# Fitting an antibody to a TusC homolog

This site on a TusC homolog from Vibrionaceae posed a mixed chemical problem: its helices displayed leucine, alanine, methionine and tyrosine among acidic and basic residues. A binder had to cover nonpolar surface without leaving nearby charges buried and unpaired.

Target sequence: MSQLTYLFRSAPHGSAAGREGVDALLAASAYCEDITVIFIGDGVYQLLLGQEPSGILSKDYAPMLKLFDLYDIEQVFVCSESLAQRGLAQADLVIDAQALSLEQVKEKLQQAGKLLSF

Starting antibody Fv: VH: QVQLQESGPGLVKPSETLSLTCTVSGYVIFDESIWGWIRQPPGKGLEWIGSIVLSEITEYNPSLKTRVTISVDTSKNQFSLKLSSVTAADTAVYYCARNSVHKRGGRKRPIFAFDIWGQGTMVTVSS VL: QSALTQPPSASGSPGQSVTISCTGTSSDVGGFNFVSWYQQHPGKAPKLMIYEASKRPSGVPDRFSGSKSGNTASLTVSGLQAEDEADYYCSSFTPGLRSVFGGGTKLTVL

A model of the two together, with the target as the first chain:
Amino acid sequence: MSQLTYLFRSAPHGSAAGREGVDALLAASAYCEDITVIFIGDGVYQLLLGQEPSGILSKDYAPMLKLFDLYDIEQVFVCSESLAQRGLAQADLVIDAQALSLEQVKEKLQQAGKLLSF
Amino acid sequence: QVQLQESGPGLVKPSETLSLTCTVSGYVIFDESIWGWIRQPPGKGLEWIGSIVLSEITEYNPSLKTRVTISVDTSKNQFSLKLSSVTAADTAVYYCARNSVHKRGGRKRPIFAFDIWGQGTMVTVSS
Amino acid sequence: QSALTQPPSASGSPGQSVTISCTGTSSDVGGFNFVSWYQQHPGKAPKLMIYEASKRPSGVPDRFSGSKSGNTASLTVSGLQAEDEADYYCSSFTPGLRSVFGGGTKLTVL
Repeated sequence: MSQLTYLFRSAPHGSAAGREGVDALLAASAYCEDITVIFIGDGVYQLLLGQEPSGILSKDYAPMLKLFDLYDIEQVFVCSESLAQRGLAQADLVIDAQALSLEQVKEKLQQAGKLLSF
Repeated sequence: QVQLQESGPGLVKPSETLSLTCTVSGYVIFDESIWGWIRQPPGKGLEWIGSIVLSEITEYNPSLKTRVTISVDTSKNQFSLKLSSVTAADTAVYYCARNSVHKRGGRKRPIFAFDIWGQGTMVTVSS
Repeated sequence: QSALTQPPSASGSPGQSVTISCTGTSSDVGGFNFVSWYQQHPGKAPKLMIYEASKRPSGVPDRFSGSKSGNTASLTVSGLQAEDEADYYCSSFTPGLRSVFGGGTKLTVL
């Protein structure tokens, strides 16, 4: 049984890495049932609507994260310390992501079978 | 048993907005399927225009993105295409299509292909 | 827009096999991206023949087969019959809803 962990660490504006990671993750979900998604560091900005200083790239693909529900990707996590450090503890996220402490994120990463970072 | 039917004006004047509707029967449009618009200029190949899922999540062909809007009317079980500022280059047969969801590996997934198509409707852009 | 590359034409005699190629990039044909093939007779809507690179929908004869390697997908039509004369299009569809078609191949049955 393969386990895949997708770690999103980069902000959405200035790189296509976030969109490429979401595309790869969604494609892999057709073949793998055990997928974990973690947003940490600057990656937490990928979960926002209307917070960006109007980056067209972030507006173009942030709603695509709602496809996680459609594809039954349920293990979606966000680092609570990363949100708090960026003043986002009360922000509305585009999808439901379970908040984890940094220690819980470290534990998830230690359990990761195959880890892909974006 | 799912059927798709395009409808709308067959003639549109240059600079106006092309507006088409796809009526879906035998299926509820508000589901996991992905709904798309594809066109084909006379004697030429297929060109994807855009797709919509969950009545709100859209993606458009970059070459058309500034002029195209796809929307859903769930109460009428329809989805629509609007293409603004048309020219003769927009003359084509327009198809609506469905990307169905099949069960795979214990999960529902789109098949990532258009498996059900409407019959197509010819739209001519001419003054 | 990036179109996928197909030969403009292909031909074969009844009973023979013909293979049509579809070449793209790692962002459309390669990797986990999904390739499909469509058959279109004149005046008709396209019909899905192959999805997920190699799977056939119900009702499509097993003489139609597909494969993918690297950034190239292939459609093979074996046991060629007169009704196989049509235009064939490959397409890539990403889970992020993006799609692109190849330029099409006119298959002639001699």

All structures and outcomes here were computed, and none was checked by experiment. HC and LC mark the antibody's heavy and light chains, each numbered sequentially; residues without a chain label belong to the target. Each design was made from, and compared with, the best design so far.

## Around R19 and the M64–Y71 helix

The first design combined HC E59R with LC L97F. HC E59 had formed a salt bridge with R19, and LC L97 had rested against M64. The pair was predicted to bind worse and was dropped. No reliable pose emerged, though placing arginine near R19 plausibly turned attraction into repulsion.

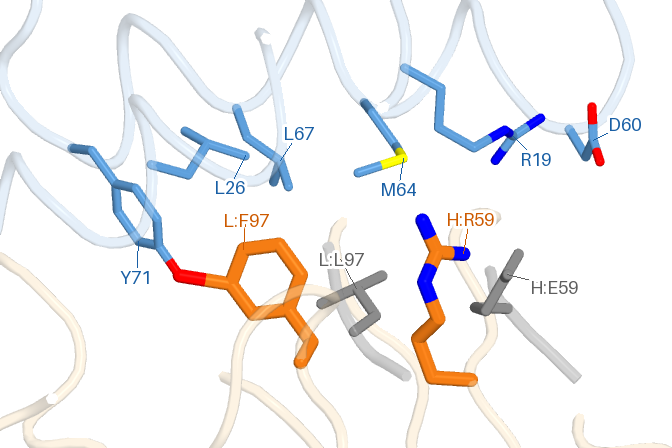
HC E59R and LC L97F are shown near R19, M64 and L67, with old side chains gray, new ones orange and target residues blue. Here and below, any dashes link polar atoms that lie close in one sampled model; the discussion ignores those that don't recur across predictions.

Next, HC I57V shortened a side chain lying against M64, K66 and L67, while LC G30R replaced a glycine with no stable target contact. This design was superior by the score, and both mutations were kept. The valine still touched M64 and K66, and the arginine had no steady partner yet, so the contacts left the gain unexplained.

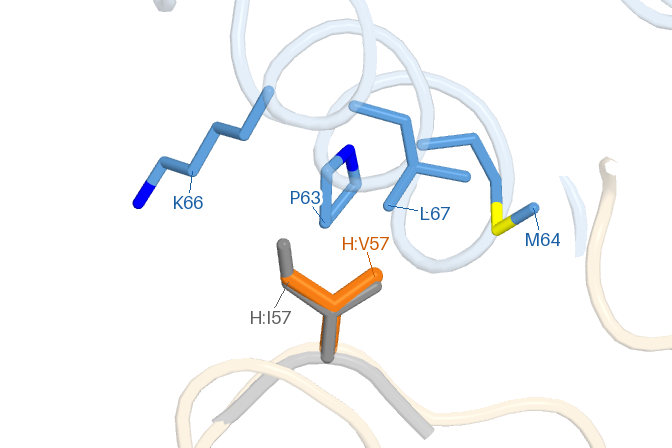
HC I57V is shown beside M64, K66 and L67.

HC E32K and HC F112L altered residues that had packed against L70 and Y71, respectively. The result was predicted to bind more tightly and was carried forward. The lysine kept the L70 contact, formed a salt bridge with D72 and hydrogen-bonded to the D69 backbone. The leucine only grazed Y71, and HC V57 and LC L97 lost M64. A positive charge beside this acidic stretch probably outweighed the lost packing.

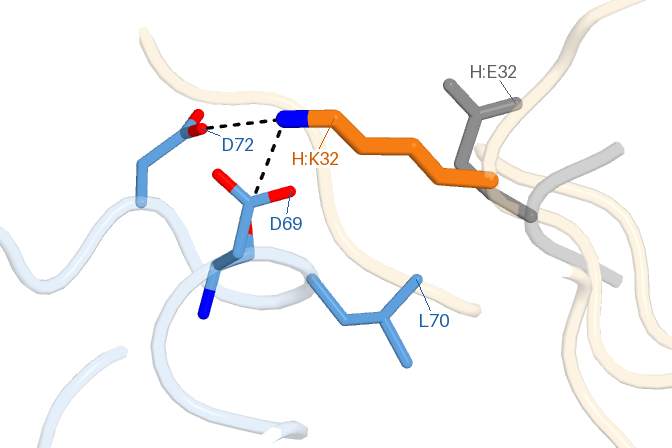
HC E32K is shown with D69, L70 and D72.

HC E59D shortened the partner of R19, and LC L97I reshaped a leucine that now lay on L67. The combination was computed to be unfavorable and was discarded. Isoleucine still touched L67, but aspartate made no salt bridge, and HC K32 lost its bond to D69. Reaching R19 seemed to require glutamate's length as well as its charge.

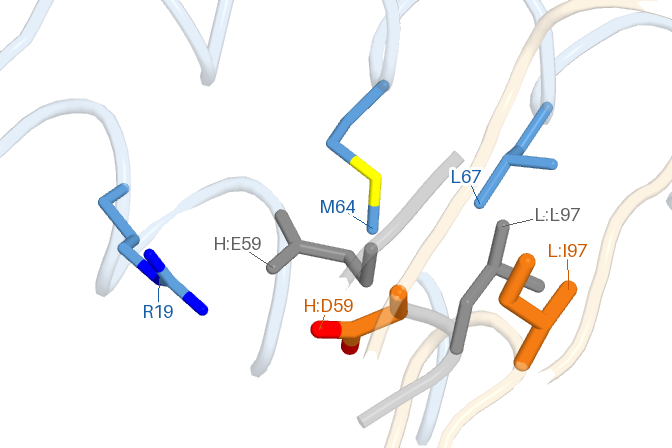
HC E59D and LC L97I are shown with R19, M64 and L67.

## The CDR3 loops, from D23 to D72

HC K108S came with LC G96L. The lysine had only brushed L70 and D72, while the glycine's backbone had hydrogen-bonded to D23. Predicted binding was better, and both were retained. The serine's backbone bonded to D72, and the leucine packed against R19, D23 and M64. HC V57 regained M64 and HC K65 paired with D60, although HC K32 lost its D69 bond. Leucine likely helped by covering the carbon-rich parts of its neighbors, but neither mutation was tried alone.

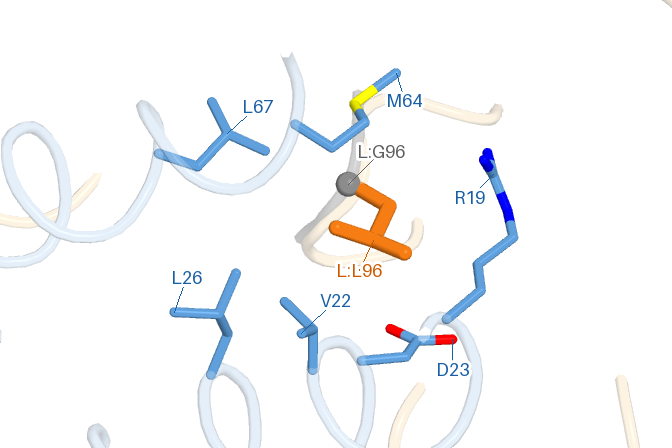
LC G96L is shown among R19, D23, L26 and M64.

LC P95N and LC R98G followed. The proline had packed against L26, A27 and Y71, with a backbone hydrogen bond to Y71; the arginine had sat near the like-charged R19. This design was far inferior by the score and was set aside. Its binding pose was uncertain. Losing proline's packing and its restraint on the loop may have cost more than any relief from repulsion.

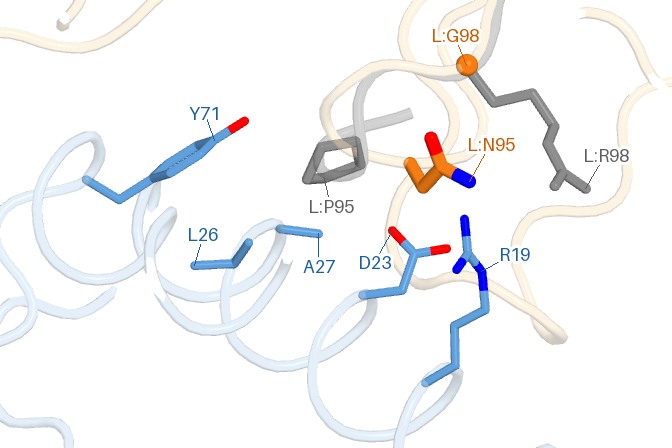
LC P95N and LC R98G are overlaid on the earlier pose, near R19, L26, A27 and Y71.

HC R104I removed a glancing contact with A30, and LC L96P replaced the leucine covering R19, D23 and M64. The variant was predicted to bind more weakly and was not kept. The isoleucine found no steady partner. The proline touched M64 and L67 and bonded to Y71 through its backbone, but left R19 and D23. Although HC R107 gained a salt bridge with D72, those from HC E59 to R19 and HC K65 to D60 disappeared, suggesting a disturbed fit around R19.

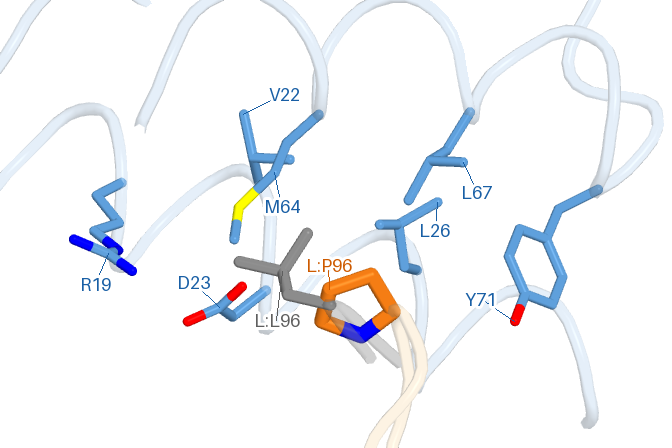
LC L96P is shown with R19, D23, M64, L67 and Y71.

HC S108Y changed the serine whose backbone bonded to D72, alongside LC F32V at a position then lacking stable contact. Together they were computed to be unfavorable, so neither stayed. Valine reached A27, but tyrosine merely skimmed L70 and D72, without the hydrogen bond. Since lysine had also lacked that bond, a small side chain may have let the backbone approach.

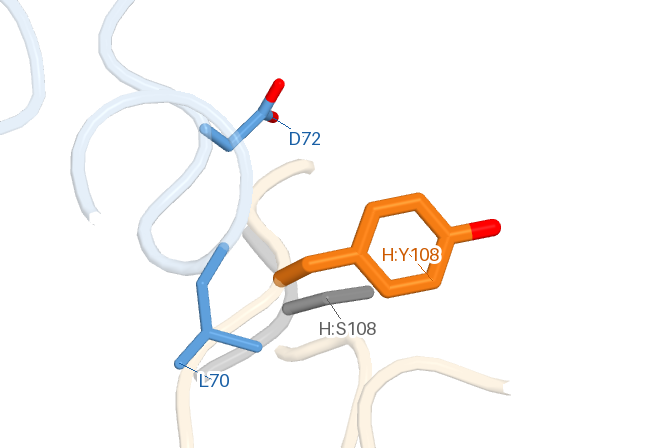
HC S108Y is shown next to L70 and D72.

## The Y31–E33 edge

HC S33A, HC G105F and LC N33E arrived together. The glycine had lightly touched target E33; the other residues had no persistent contacts. This design was predicted to bind more tightly and became the best design so far. Phenylalanine lay across Y31, C32 and E33, while HC A33 grazed L70 and LC E33 grazed A27 and Y31. HC R104 packed against A30 and bonded to its backbone, and HC K32 recovered its D69 bond, though LC P95 stopped packing on Y71. The broad ring was a plausible contributor, inseparable here from its companions.

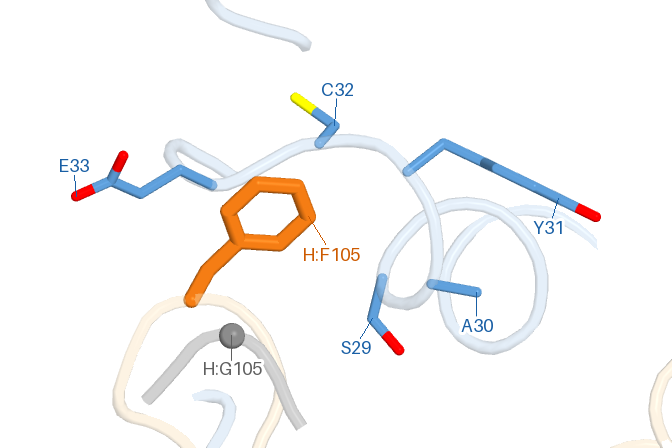
HC G105F is shown with the target stretch from S29 to E33.

HC I34Y enlarged a residue resting on L70, while HC F105V removed the ring spanning Y31 to E33. Predicted binding was much worse, and the pair was rejected. Tyrosine still met L70, but valine scarcely reached E33, and packing elsewhere on A30, L67 and D72 was lost. Valine was probably too short, although the tyrosine could also have done harm.

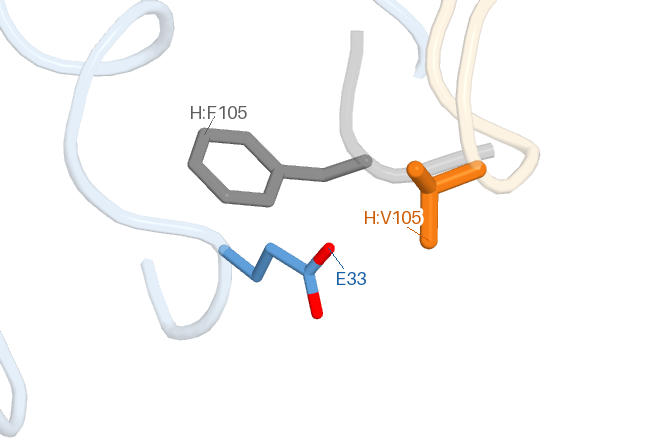
HC F105V is shown near E33, with the old binder overlaid on the new pose.

HC F105I replaced the same ring, this time with HC R107F. That arginine had hydrogen-bonded to the backbones of S29, C32 and E33 and packed against E33 and D72. By the score the design was inferior, and it went no further. Isoleucine hardly touched E33, and the new phenylalanine kept only the E33 packing. HC R109 also lost its L26 bond and Y71 contact. This edge appeared to suit a flat ring at HC 105 and a hydrogen-bond donor at HC 107.

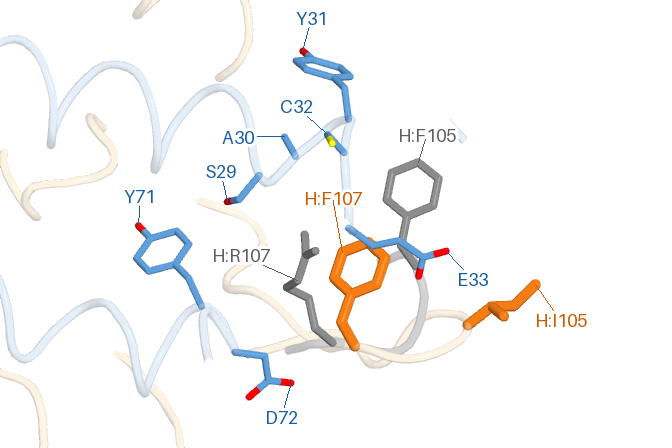
HC R107F and HC F105I are shown with S29, Y31, C32, E33 and D72.

## The face opposite CDR-H2

HC E56Y replaced a glutamate salt-bridged to K66. Its companion, LC P95W, replaced the proline that lay on L26 and A27 and bonded to Y71. The design was computed to be strongly unfavorable and was abandoned. The tyrosine touched P63 instead, the tryptophan touched D23, and HC K65 lost D60. Aromatic bulk apparently could not substitute for a charge pair and a compact fit.

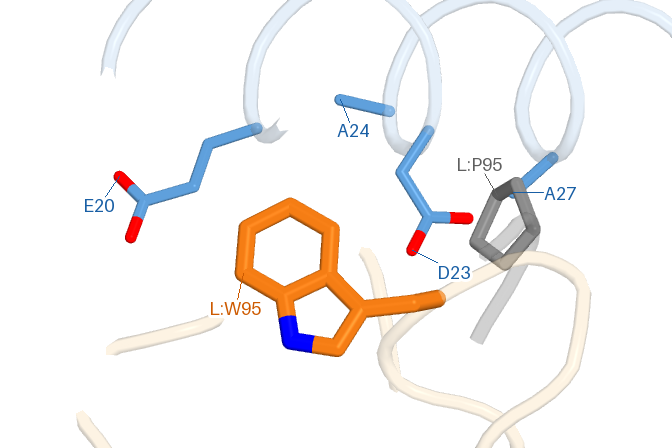
LC P95W is shown near E20, D23, A24 and A27, with the old binder overlaid on the new pose.

HC E59Y was paired with LC R30L. The glutamate had bridged to R19 and touched M64, while the arginine had by now settled against D23 in a salt bridge. Much weaker binding was predicted, and neither mutation was adopted. Tyrosine bonded to the P63 backbone and packed on L67, leucine made no lasting contact, and HC K65 again lost D60. The new contacts probably could not repay the missing salt bridges.

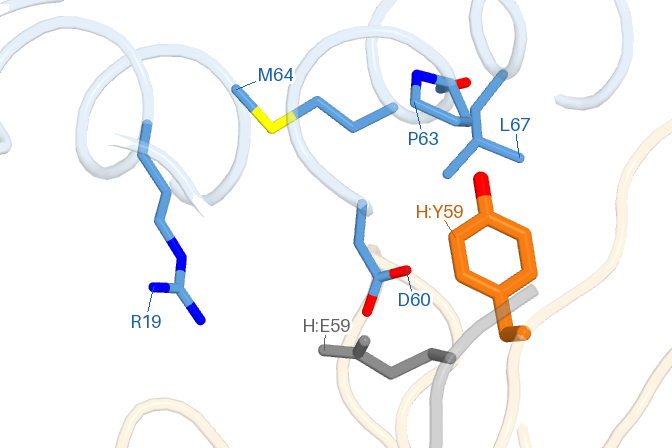
HC E59Y is shown with R19, D60, P63, M64 and L67.

HC V28S changed a residue without steady target contact, and HC L54G removed a side chain that had only brushed K66 and D69. The pair was superior by the score and was kept. Neither new residue engaged the target consistently, but HC V53 gained packing on L67. Glycine may have let the loop settle, although the direct contacts offered no explanation.

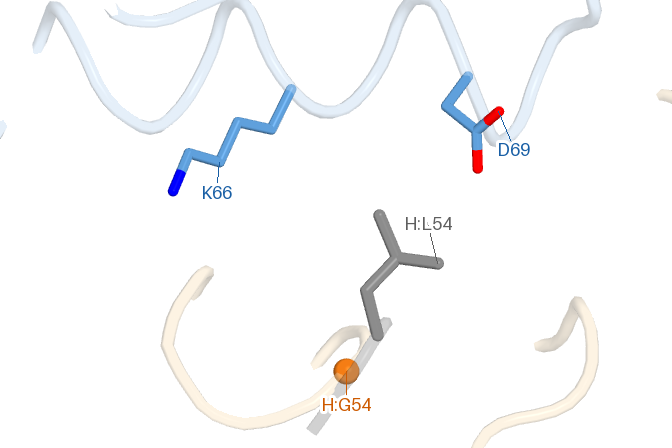
HC L54G is shown near K66 and D69.

## The whole interface

That last design was the best overall. It had a confidently modelled interface and was predicted to bind far better than the start. It carried HC V28S, E32K, S33A, L54G, I57V, G105F and K108S, with LC G30R, N33E and G96L.

Final sequence: VH: QVQLQESGPGLVKPSETLSLTCTVSGYSIFDKAIWGWIRQPPGKGLEWIGSIVGSEVTEYNPSLKTRVTISVDTSKNQFSLKLSSVTAADTAVYYCARNSVHKRFGRSRPILAFDIWGQGTMVTVSS VL: QSALTQPPSASGSPGQSVTISCTGTSSDVRGFEFVSWYQQHPGKAPKLMIYEASKRPSGVPDRFSGSKSGNTASLTVSGLQAEDEADYYCSSFTPLLRSVFGGGTKLTVL

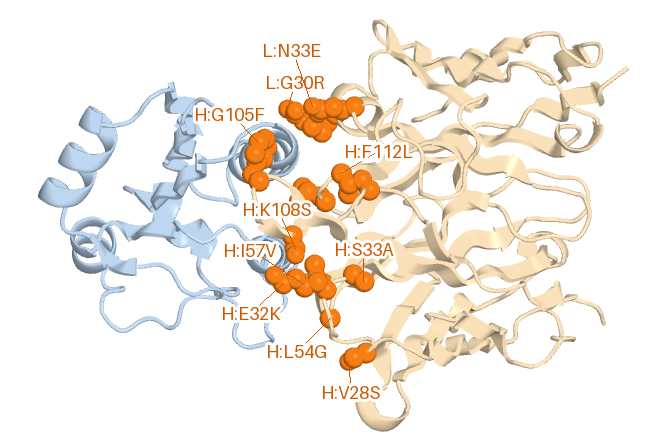
The final complex is shown with the target pale blue, the binder pale orange and mutated side chains as orange spheres.

Because mutations came in groups, preferences at single positions remained inferences. The predictions favored complementary charges with enough reach: HC K32 for D72, HC E56 for K66, HC E59 for R19 and LC R30 for D23. Along the helices, they favored nonpolar packing from LC P95 on L26 and A27, LC L96 on R19 and D23, and HC I34, V53, V57 and P110 across M64 to Y71. At the loop edge, they favored an aromatic HC F105, backbone-binding arginines at HC 104, 107 and 109, and a small HC S108.

The predictions argued against shortening or removing salt-bridge partners, replacing LC P95, exchanging the HC F105 ring for a branched aliphatic side chain, and putting aromatic bulk where a polar contact was already in place.